# A nanobody against RsfS: hydrophobic patches among charges

The target is the ribosomal silencing factor RsfS from an unclassified member of the Actinomycetota. Its binding site mixes aromatic and aliphatic side chains with charged ones, mostly acidic. A binder has to cover the greasy surface without stranding the nearby charges away from water or a partner. All structures and binding effects here are computed rather than measured, and they may be mistaken.

Target sequence: MPDPSASEHLARDIVALAAGKKAEGIVVLSMDEAVSYTDFFVVVSGANPRQTRSIADEIQRRLRPRHRPARVEGEREGEWILIDYVDVVVHIFTTAARDFYRLETLWGDVPRVDVSAGA

Starting nanobody: QVQLVESGGGLVQAGGSLRLSCAASRRTYLIADMAWFRQAPGKEREFVAKISIYRGTTTYGDSVKGRFTISRDNAEYLVYLQMDSLKPEDTAVYYCAAERLEPGSPNKPVKLYWGQGTQVTVSS

Modelled complex:
Amino acid sequence: MPDPSASEHLARDIVALAAGKKAEGIVVLSMDEAVSYTDFFVVVSGANPRQTRSIADEIQRRLRPRHRPARVEGEREGEWILIDYVDVVVHIFTTAARDFYRLETLWGDVPRVDVSAGA
Amino acid sequence: QVQLVESGGGLVQAGGSLRLSCAASRRTYLIADMAWFRQAPGKEREFVAKISIYRGTTTYGDSVKGRFTISRDNAEYLVYLQMDSLKPEDTAVYYCAAERLEPGSPNKPVKLYWGQGTQVTVSS
């Protein structure tokens, strides 16, 4: 049975923070076979740009002592916010943007990580 | 901003082979697809090959199918075009293109970026 990596622990921490801010549609994608620049995508939804920014702010605030993002994109508009923690990239969509663009379908063949077990 | 740099072009005799490379000049993420196009003098730009970065699926133009192979090296942020059984009609400038997903651009969530091109000349 493989042990969780440091990046998987980080991804799970981000999931917990997003869930605490009432994020919905939380999905973790294992990216290491698809791309080399990151191990996981964490994809979450908020109802509107205020909530997506609140989720993004909470994640950054709580992780700051140990993790600082290399890049943050999309905060002003709030429809799709990206936070790049290098080994984990966080995607925060409004529900409308997620449904309209269906951008996550580009990642459809990428394995999903079961985050419900907490292990 | 994505910057793409092609390399590997040159002069080759008919029947020969070349391998083109396309590299992002800095770390890029959210590249969904990378592709090769070519343009011969006096002709329209022609699709050659595409690879889905996330899925690894490939698509080829009819004129090159069976002779050209697109592949990726995710560790080096590189895409290759292996060109075998080259013909004089393959002579063209070959362009790398990348389709990047663009957070913060809700009206245009995908943007296309082009390299400067590399010349391939196939002599008979």
């Amino acid at each position: 049975m493989p042990d969780p990596s440091a990046s998987e622990h980080l991804a799970r921490d981000i999931v917990a923070l997003a869930a605490g801010k009432k994020a919905e549609g939380i999905v973790v994608l294992s990216m290491d076979e698809a791309v080399s620049y990151t191990d996981f995508f964490v994809v979450v939804s908020g109802a509107n740009p205020r909530q997506t920014r609140s989720i993004a702010d909470e994640i950054q605030r709580r992780l700051r002592p140990r993790h600082r993002p290399a890049r943050v994109e999309g905060e002003r508009e709030g429809e799709w916010i990206l936070i790049d923690y290098v080994d984990v990239v966080v995607h925060i969509f409004t529900t409308a943007a997620r449904d309209f663009y269906r951008l996550e379908t580009l990642w459809g063949d990428v394995p999903r990580v079961d985050v419900s077990a907490g292990a | 901003q994505v910057q793409l740099v092609e390399s590997g072009g040159g002069l080759v005799q008919a029947g020969g082979s070349l391998r083109l490379s396309c590299a992002a000049s800095r770390r890029t993420y959210l590249i969904a697809d990378m592709a090769w196009f070519r343009q011969a003098p006096g002709k329209e730009r022609e699709f050659v090959a595409k690879i889905s970065i996330y899925r690894g699926t490939t698509t080829y133009g009819d004129s090159v199918k069976g002779r050209f192979t697109i592949s990726r090296d995710n560790a080096e942020y590189l895409v290759y075009l292996q060109m075998d059984s080259l013909k004089p009609e393959d002579t063209a400038v070959y362009y790398c293109a990348a389709e990047r997903l663009e957070p913060g651009s809700p009206n245009k969530p995908v943007k296309l970026y082009w390299g400067q091109g590399t010349q391939v000349t196939v002599s008979s």

Numbering runs sequentially along each chain, not by an antibody scheme. Mutations are always in the binder, and each candidate is built on the running best and compared with it.

## CDR3 along the acidic edge

Candidate 1 is p.Arg100Lys/p.Pro106Ile. Binder Arg100 forms a salt bridge with target Glu73, close to the like charge of Arg71, while binder Pro106 rests on target Tyr101 and hydrogen-bonds to it through the backbone. The pair is computed to be favorable and becomes the running best. Lys100 has no steady partner, but Ile106 packs against target Ala97 and Phe100, and the backbones of binder residues 104 and 106 now bond to target Glu79. Removing the proline ring may let the loop settle along that strand, though neither mutation is tested alone.

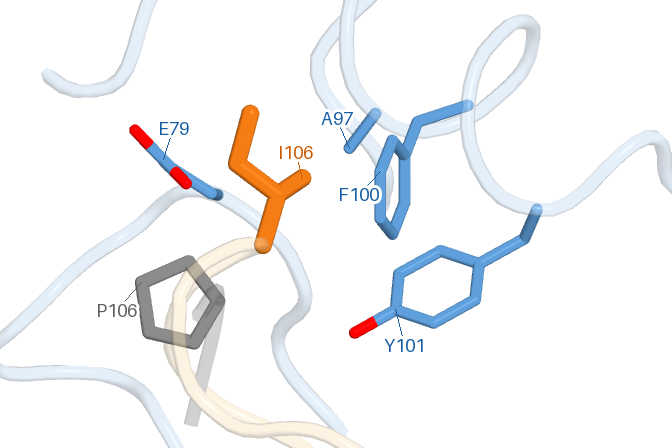
The p.Pro106Ile site, with the old side chain in gray, the new one in orange, and target Glu79, Ala97, Phe100 and Tyr101 in blue. Only one of the repeated predictions is pictured each time, with dashes for its possible hydrogen bonds; the text follows the consensus of the predictions, so the two can differ.

Candidate 2 carries p.Thr28Ser/p.Lys100Arg/p.Glu102Gln. Binder Thr28 grazes target Tyr37, Lys100 is unengaged, and Glu102 sits near another acid, target Glu73. The modelled interaction gets stronger, and all three mutations are kept. Arg100 regains its bridge to target Glu73, Gln102 brushes target Trp80 and Tyr101, and Ser28 stays peripheral. Removing a repulsion while restoring an attraction at the same carboxylate is a plausible explanation.

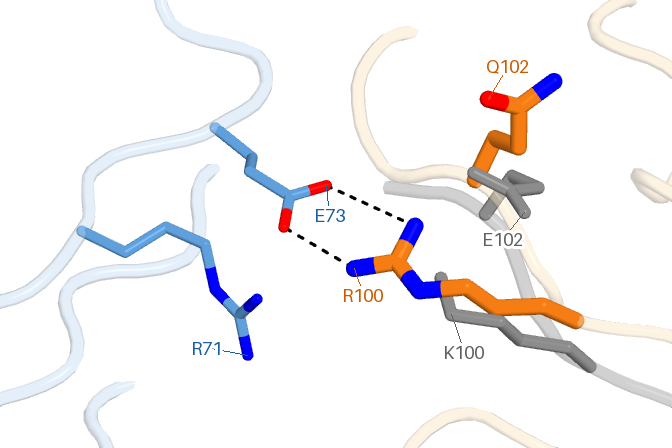
Mutations p.Glu102Gln/p.Lys100Arg beside target Arg71 and Glu73.

In candidate 3, p.Glu99Ile/p.Ser105Ala/p.Ile106Pro, binder Glu99 has no lasting contact to give up. Ser105 lies against target Glu77 and Glu79, and Ile106 bonds to Glu79 while covering target Ala97, Phe100 and Tyr101. The result is computed to be strongly unfavorable. Ile99 remains unengaged and Ala105 keeps only target Glu77. Pro106 still reaches both aromatic rings but loses Ala97 and the hydrogen bond. Proline has no backbone NH to donate, which may account for part of the loss.

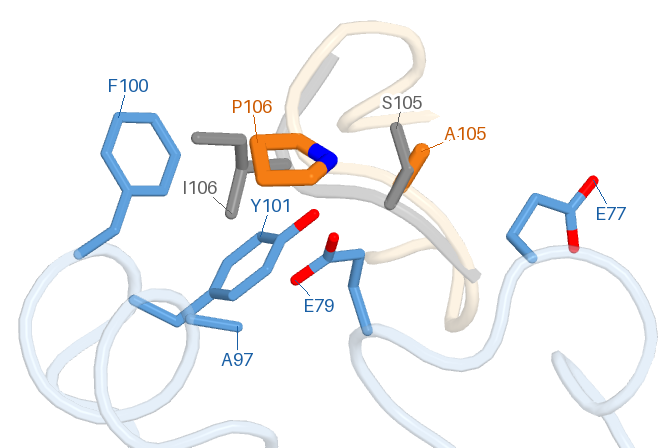
Mutations p.Ile106Pro/p.Ser105Ala with target Glu77, Glu79, Ala97, Phe100 and Tyr101.

## CDR1 and the CDR3 tip on the target's strands

Candidate 4 combines p.Arg27Lys/p.Gly104Met/p.Lys108Glu. Binder Arg27 and Lys108 form salt bridges with target Asp84 and Glu77, respectively, and Gly104 pairs backbone to backbone with target Glu79 and Trp80. The modelled interaction gets much weaker, and the binder cannot be placed reliably. With no contacts to inspect, both crowding at the former glycine and an acid facing target Glu77 are possible causes.

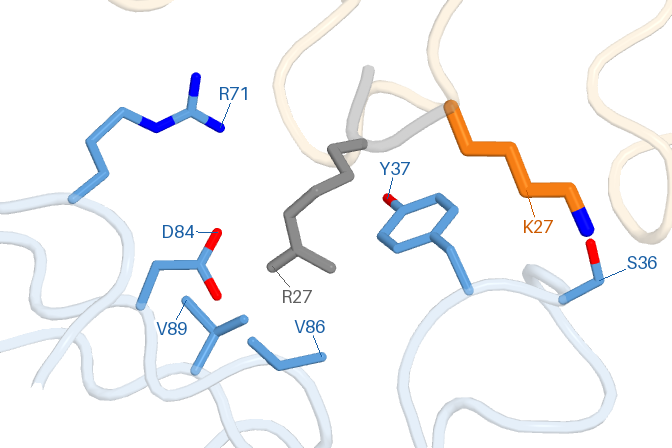
Mutation p.Arg27Lys, with the variant laid onto the earlier design's pose, near target Tyr37, Arg71, Asp84 and Val86.

Candidate 5 is p.Arg27Tyr/p.Tyr29Val/p.Arg55Lys/p.Gly104Pro. Besides binder Arg27's bridge and Gly104's backbone pairing, it involves Arg55, which skims target Glu104 and Thr105, and Tyr29. That tyrosine packs among target Tyr37, Phe41, Leu82 and Val89 and hydrogen-bonds to Arg71 and Asp84. This set is computed to be highly unfavorable and yields no dependable pose. Tyrosine cannot replace arginine's charge, and proline probably disrupts the backbone pairing.

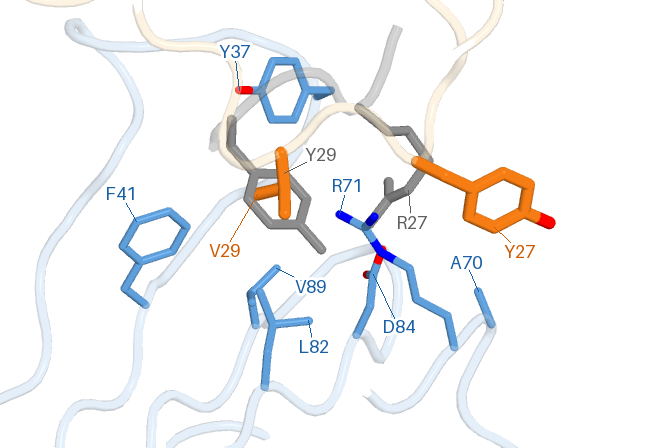
Mutations p.Tyr29Val/p.Arg27Tyr among target Tyr37, Phe41, Arg71, Leu82 and Asp84.

With p.Arg100Leu/p.Pro103Leu, candidate 6 replaces the binder's partner for target Glu73 and a proline seated on target Glu73, Trp80 and Leu82. The modelled interaction weakens sharply, leaving the binding mode uncertain. Candidate 1 managed without the salt bridge, so suspicion falls on the proline, although leucine beside a carboxylate could also be costly.

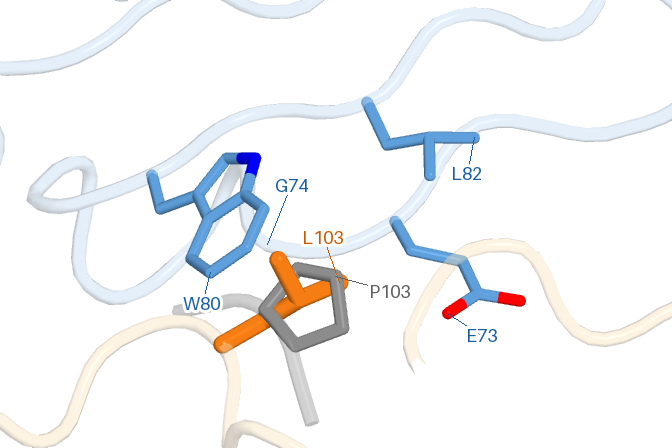
Mutation p.Pro103Leu beside target Glu73, Gly74, Trp80 and Leu82.

Candidate 7 makes p.Arg27Tyr/p.Arg55Ser/p.Gly104Ala/p.Ile106Leu. The outgoing residues supply, in order, the bridge to target Asp84, a light touch on target Glu104 and Thr105, the backbone pairing, and packing on target Ala97, Phe100 and Tyr101. The combination is computed to be very unfavorable, and no trustworthy complex emerges. Even a methyl group may be too much at binder position 104, but the lost arginine at 27 is an equally good suspect.

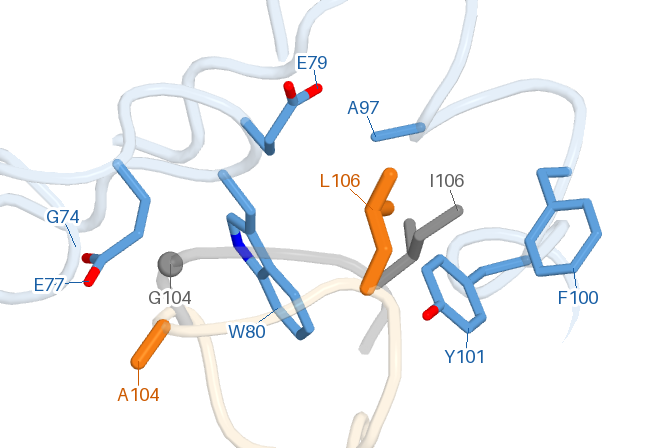
Mutations p.Ile106Leu/p.Gly104Ala with target Glu79, Trp80, Ala97, Phe100 and Tyr101.

## CDR1 and CDR2 on the hydrophobic face

Candidate 8 is p.Ser28Phe/p.Tyr29Glu/p.Tyr54Arg/p.Pro103Trp. Binder Ser28 is marginal, whereas Tyr29 covers the patch around target Tyr37, Tyr54 lies on target Val35, Leu106 and Trp107, and Pro103 sits against target Trp80. The modelled interaction becomes far weaker, with no credible placement. Charging two hydrophobic contacts and putting a bulky ring in the proline's place probably conflicts with the site in several ways.

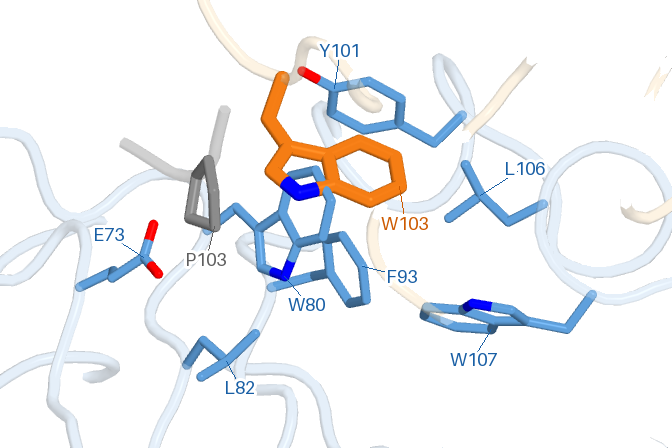
Mutation p.Pro103Trp, with the variant laid onto the earlier design's pose, near target Glu73, Trp80, Leu82 and Tyr101.

Candidate 9 introduces p.Arg27Gly/p.Leu30Met/p.Tyr54Ser/p.Arg100Lys. The two binder arginines bridge to target Asp84 and Glu73, Leu30 packs on target Trp80 and Leu82, and Tyr54 covers the patch at target Trp107. These mutations are computed to be markedly unfavorable. Lys100 keeps its bridge, Met30 reaches target Phe41, Trp80, His91 and Leu103, and Ser54 stays on target Leu106 and Trp107. Gly27, however, only grazes target Arg71. The new packing apparently cannot offset the missing Asp84 bridge and the smaller side chain at 54.

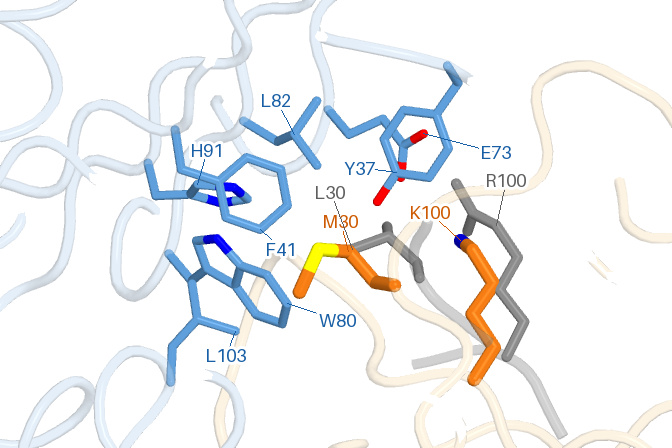
Mutations p.Leu30Met/p.Arg100Lys with target Phe41, Glu73, Trp80, His91 and Leu103.

In candidate 10, p.Tyr29Leu/p.Leu30Val/p.Tyr54Phe/p.Pro103Ser alters four binder residues that together cover target Tyr37, Trp80, Leu82 and Trp107. A much weaker modelled interaction follows, without a reliable pose. Three of the swaps stay hydrophobic, so greasiness alone seems insufficient. Side-chain shape or the proline's rigidity may matter as well.

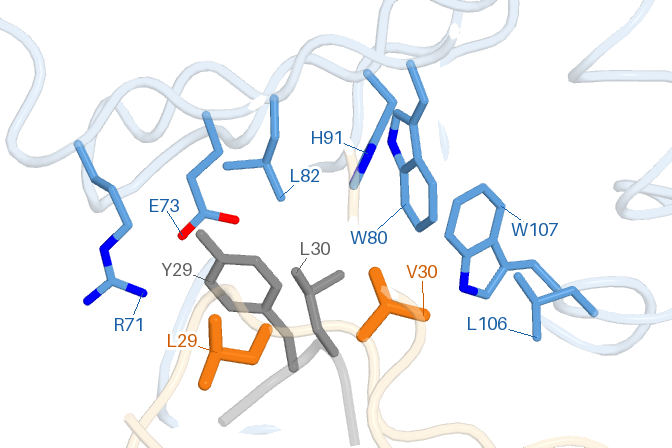
Mutations p.Tyr29Leu/p.Leu30Val near target Arg71, Trp80, Leu82 and His91.

Candidate 11, p.Arg27Met/p.Tyr54Val, changes the binder's partner for target Asp84 and the ring lying on target Val35, Leu106 and Trp107. It is computed to be unfavorable. Met27 packs on target Arg71 but cannot form a salt bridge, and Val54 keeps target Leu106 and Trp107 while losing Val35. As in candidate 9, either loss could be responsible.

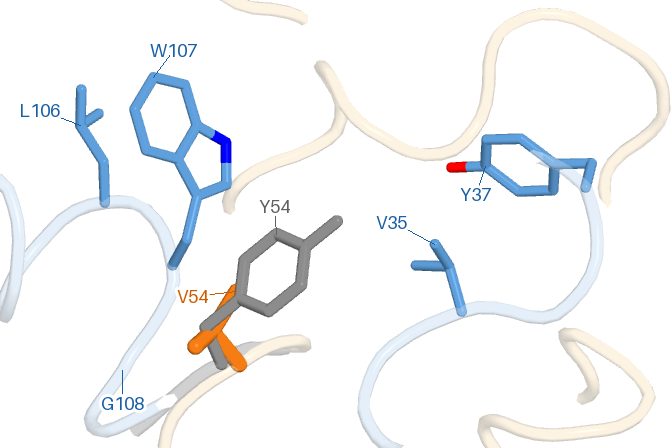
Mutation p.Tyr54Val beside target Val35, Tyr37, Leu106 and Trp107.

Candidate 12 is p.Arg27Leu/p.Tyr29Trp/p.Pro103Asn. Binder Arg27 and Tyr29 both engage target Asp84, and Pro103 rests on target Glu73, Trp80 and Leu82. Here the modelled interaction gets far weaker, and the pose is unresolved. Leaving Asp84 without either partner while loosening CDR3 could unsettle both loops.

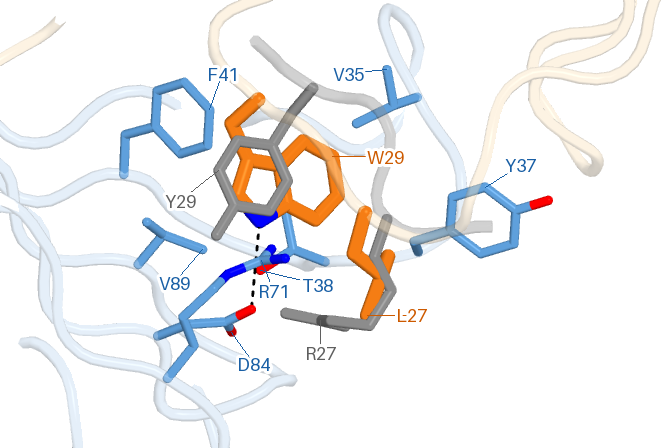
Mutations p.Tyr29Trp/p.Arg27Leu among target Tyr37, Phe41, Arg71, Asp84 and Val89.

Candidate 13 carries p.Tyr29Trp/p.Leu101Thr. Binder Tyr29 spans the surface from target Tyr37 to Leu82, and Leu101 packs on target Trp80 and Leu106. The pair is computed to be unfavorable. The binder shifts, with Trp29 touching only target Tyr37 and Thr101 lying on target Trp80 and Tyr101. Binder Arg26 takes over the Asp84 bridge from Arg27, and Leu30 loses its packing. The larger ring may be pushing CDR1 out of position.

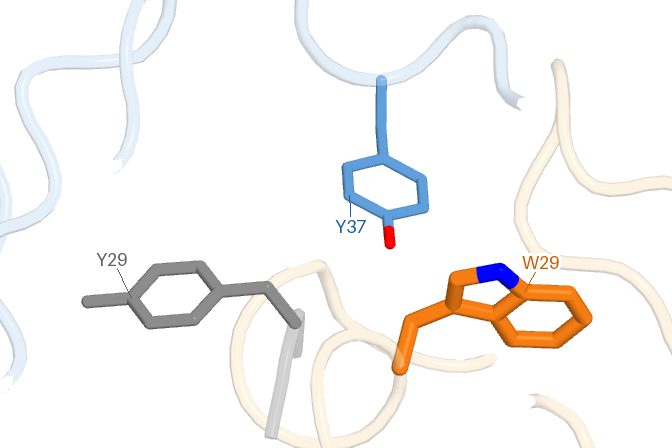
Mutation p.Tyr29Trp beside target Tyr37, with the old binder laid onto the new pose.

Candidate 14 brings p.Tyr29Met/p.Ala32Ile/p.Asn107Ser/p.Val110Thr. Of the outgoing residues, only binder Tyr29 makes steady contacts, through its packing and its hydrogen bonds to target Tyr37, Arg71 and Asp84. The modelled interaction strengthens, making this the running best. Met29 packs on just target Tyr37 and Leu82, Ile32 brushes target Leu106, and Ser107 and Thr110 have no steady partners. Elsewhere, binder Leu101 gains target Tyr101, and binder Pro109 gains target Phe100 and Tyr101. Flexible methionine may let the loops seat better, but the contacts do not clearly explain the gain.

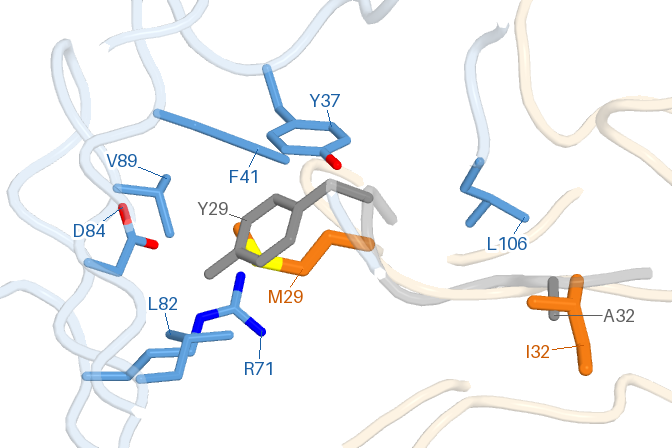
Mutations p.Tyr29Met/p.Ala32Ile with target Tyr37, Phe41, Leu82, Asp84 and Leu106.

## Binder Arg27 and the CDR3 turn

Candidate 15 is p.Arg27Ile/p.Gly104Lys/p.Ser105Lys. Binder Arg27 now bridges to target Asp84, bonds to the backbone of target Tyr37 and packs on Val86. Gly104 retains its backbone pairing, and Ser105 lies on target Glu77 and bonds to Glu79. The set is computed to be strongly unfavorable. In a shifted pose, Ile27 and Lys105 find no steady partner, and Lys104 only skims target Gly74 and Glu77. Positive charge near an acidic edge seems a poor substitute for well-placed hydrogen bonds.

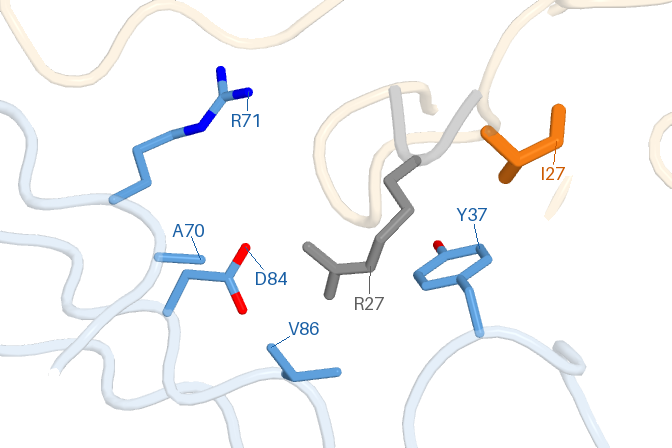
Mutation p.Arg27Ile near target Tyr37, Ala70, Arg71, Asp84 and Val86.

Candidate 16, p.Arg27Lys/p.Ser28Phe/p.Pro103Leu, revisits that arginine, the serine grazing target Tyr37, and the proline on target Glu73, Trp80 and Leu82. The modelled interaction gets much weaker. The pose moves, Lys27 makes only slight contact with target Arg71, and Phe28 has no steady contact. Leu103 touches the same residues as the proline did, yet binder Gly104 loses its backbone pairing. This suggests that proline shapes the turn, and that lysine cannot reproduce arginine's hydrogen bonds.

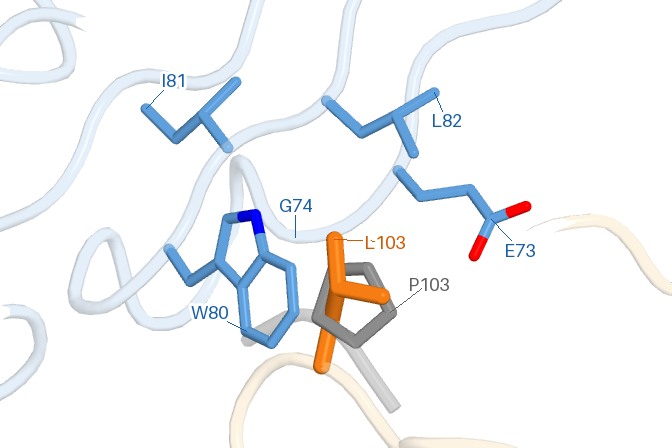
Mutation p.Pro103Leu with target Glu73, Gly74, Trp80, Ile81 and Leu82.

Candidate 17 applies p.Pro103Arg/p.Ser105Asn to the proline against target Trp80 and the serine bonded to target Glu79. It is computed to be very unfavorable, and no convincing pose is found. Both mutations flank binder Gly104, so a distorted turn is a reasonable guess.

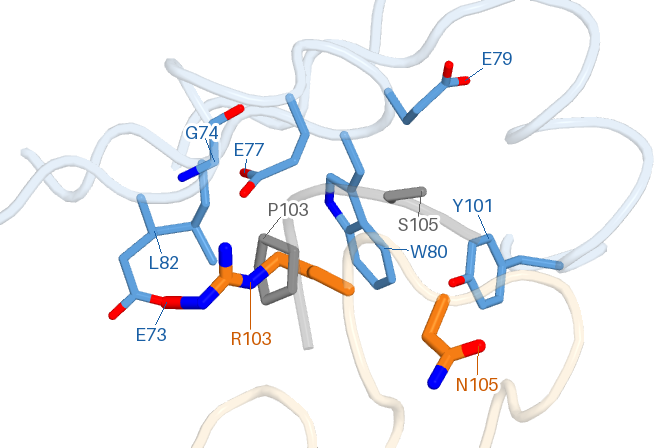
Mutations p.Pro103Arg/p.Ser105Asn near target Glu73, Glu77, Glu79, Trp80 and Leu82.

## The whole interface

Candidate 14 is the best design overall, with a confidently modelled interface and a predicted interaction far stronger than the starting nanobody's. It carries p.Thr28Ser/p.Tyr29Met/p.Ala32Ile/p.Glu102Gln/p.Pro106Ile/p.Asn107Ser/p.Val110Thr.

Final sequence: QVQLVESGGGLVQAGGSLRLSCAASRRSMLIIDMAWFRQAPGKEREFVAKISIYRGTTTYGDSVKGRFTISRDNAEYLVYLQMDSLKPEDTAVYYCAAERLQPGSISKPTKLYWGQGTQVTVSS

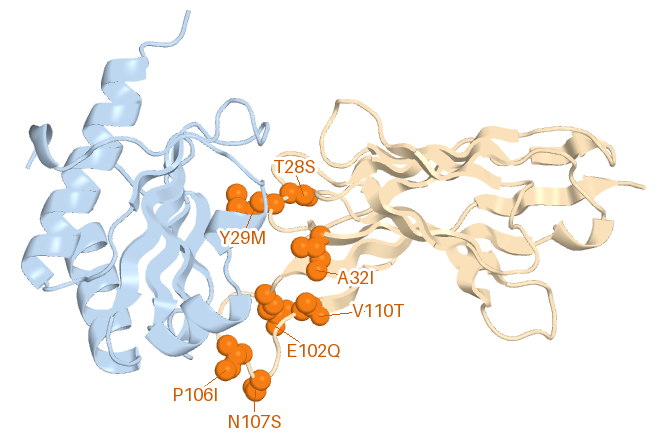
The whole final complex, with the target in pale blue, the binder in pale orange, and side chains that differ from the start as orange spheres.

The predictions favor binder Arg27 facing target Asp84 and a CDR3 turn of Pro103, Gly104 and Ser105 laid against target Glu79 and Trp80. Every candidate that changes one of these four fares worse, though always alongside other mutations. Near target Glu73, they favor arginine at binder position 100 together with a neutral residue at 102.

The favored hydrophobic contacts are binder Met29 on target Tyr37 and Leu82, Leu30 on Trp80 and Leu82, and Tyr54 on Leu106 and Trp107. In CDR3, binder Leu101 covers target Trp80 and Tyr101, while Ile106 and Pro109 cover target Phe100 and Tyr101. The predictions weigh against tryptophan at binder position 29, small side chains at 54, an acid at 102, any side chain at 104, and proline at 106.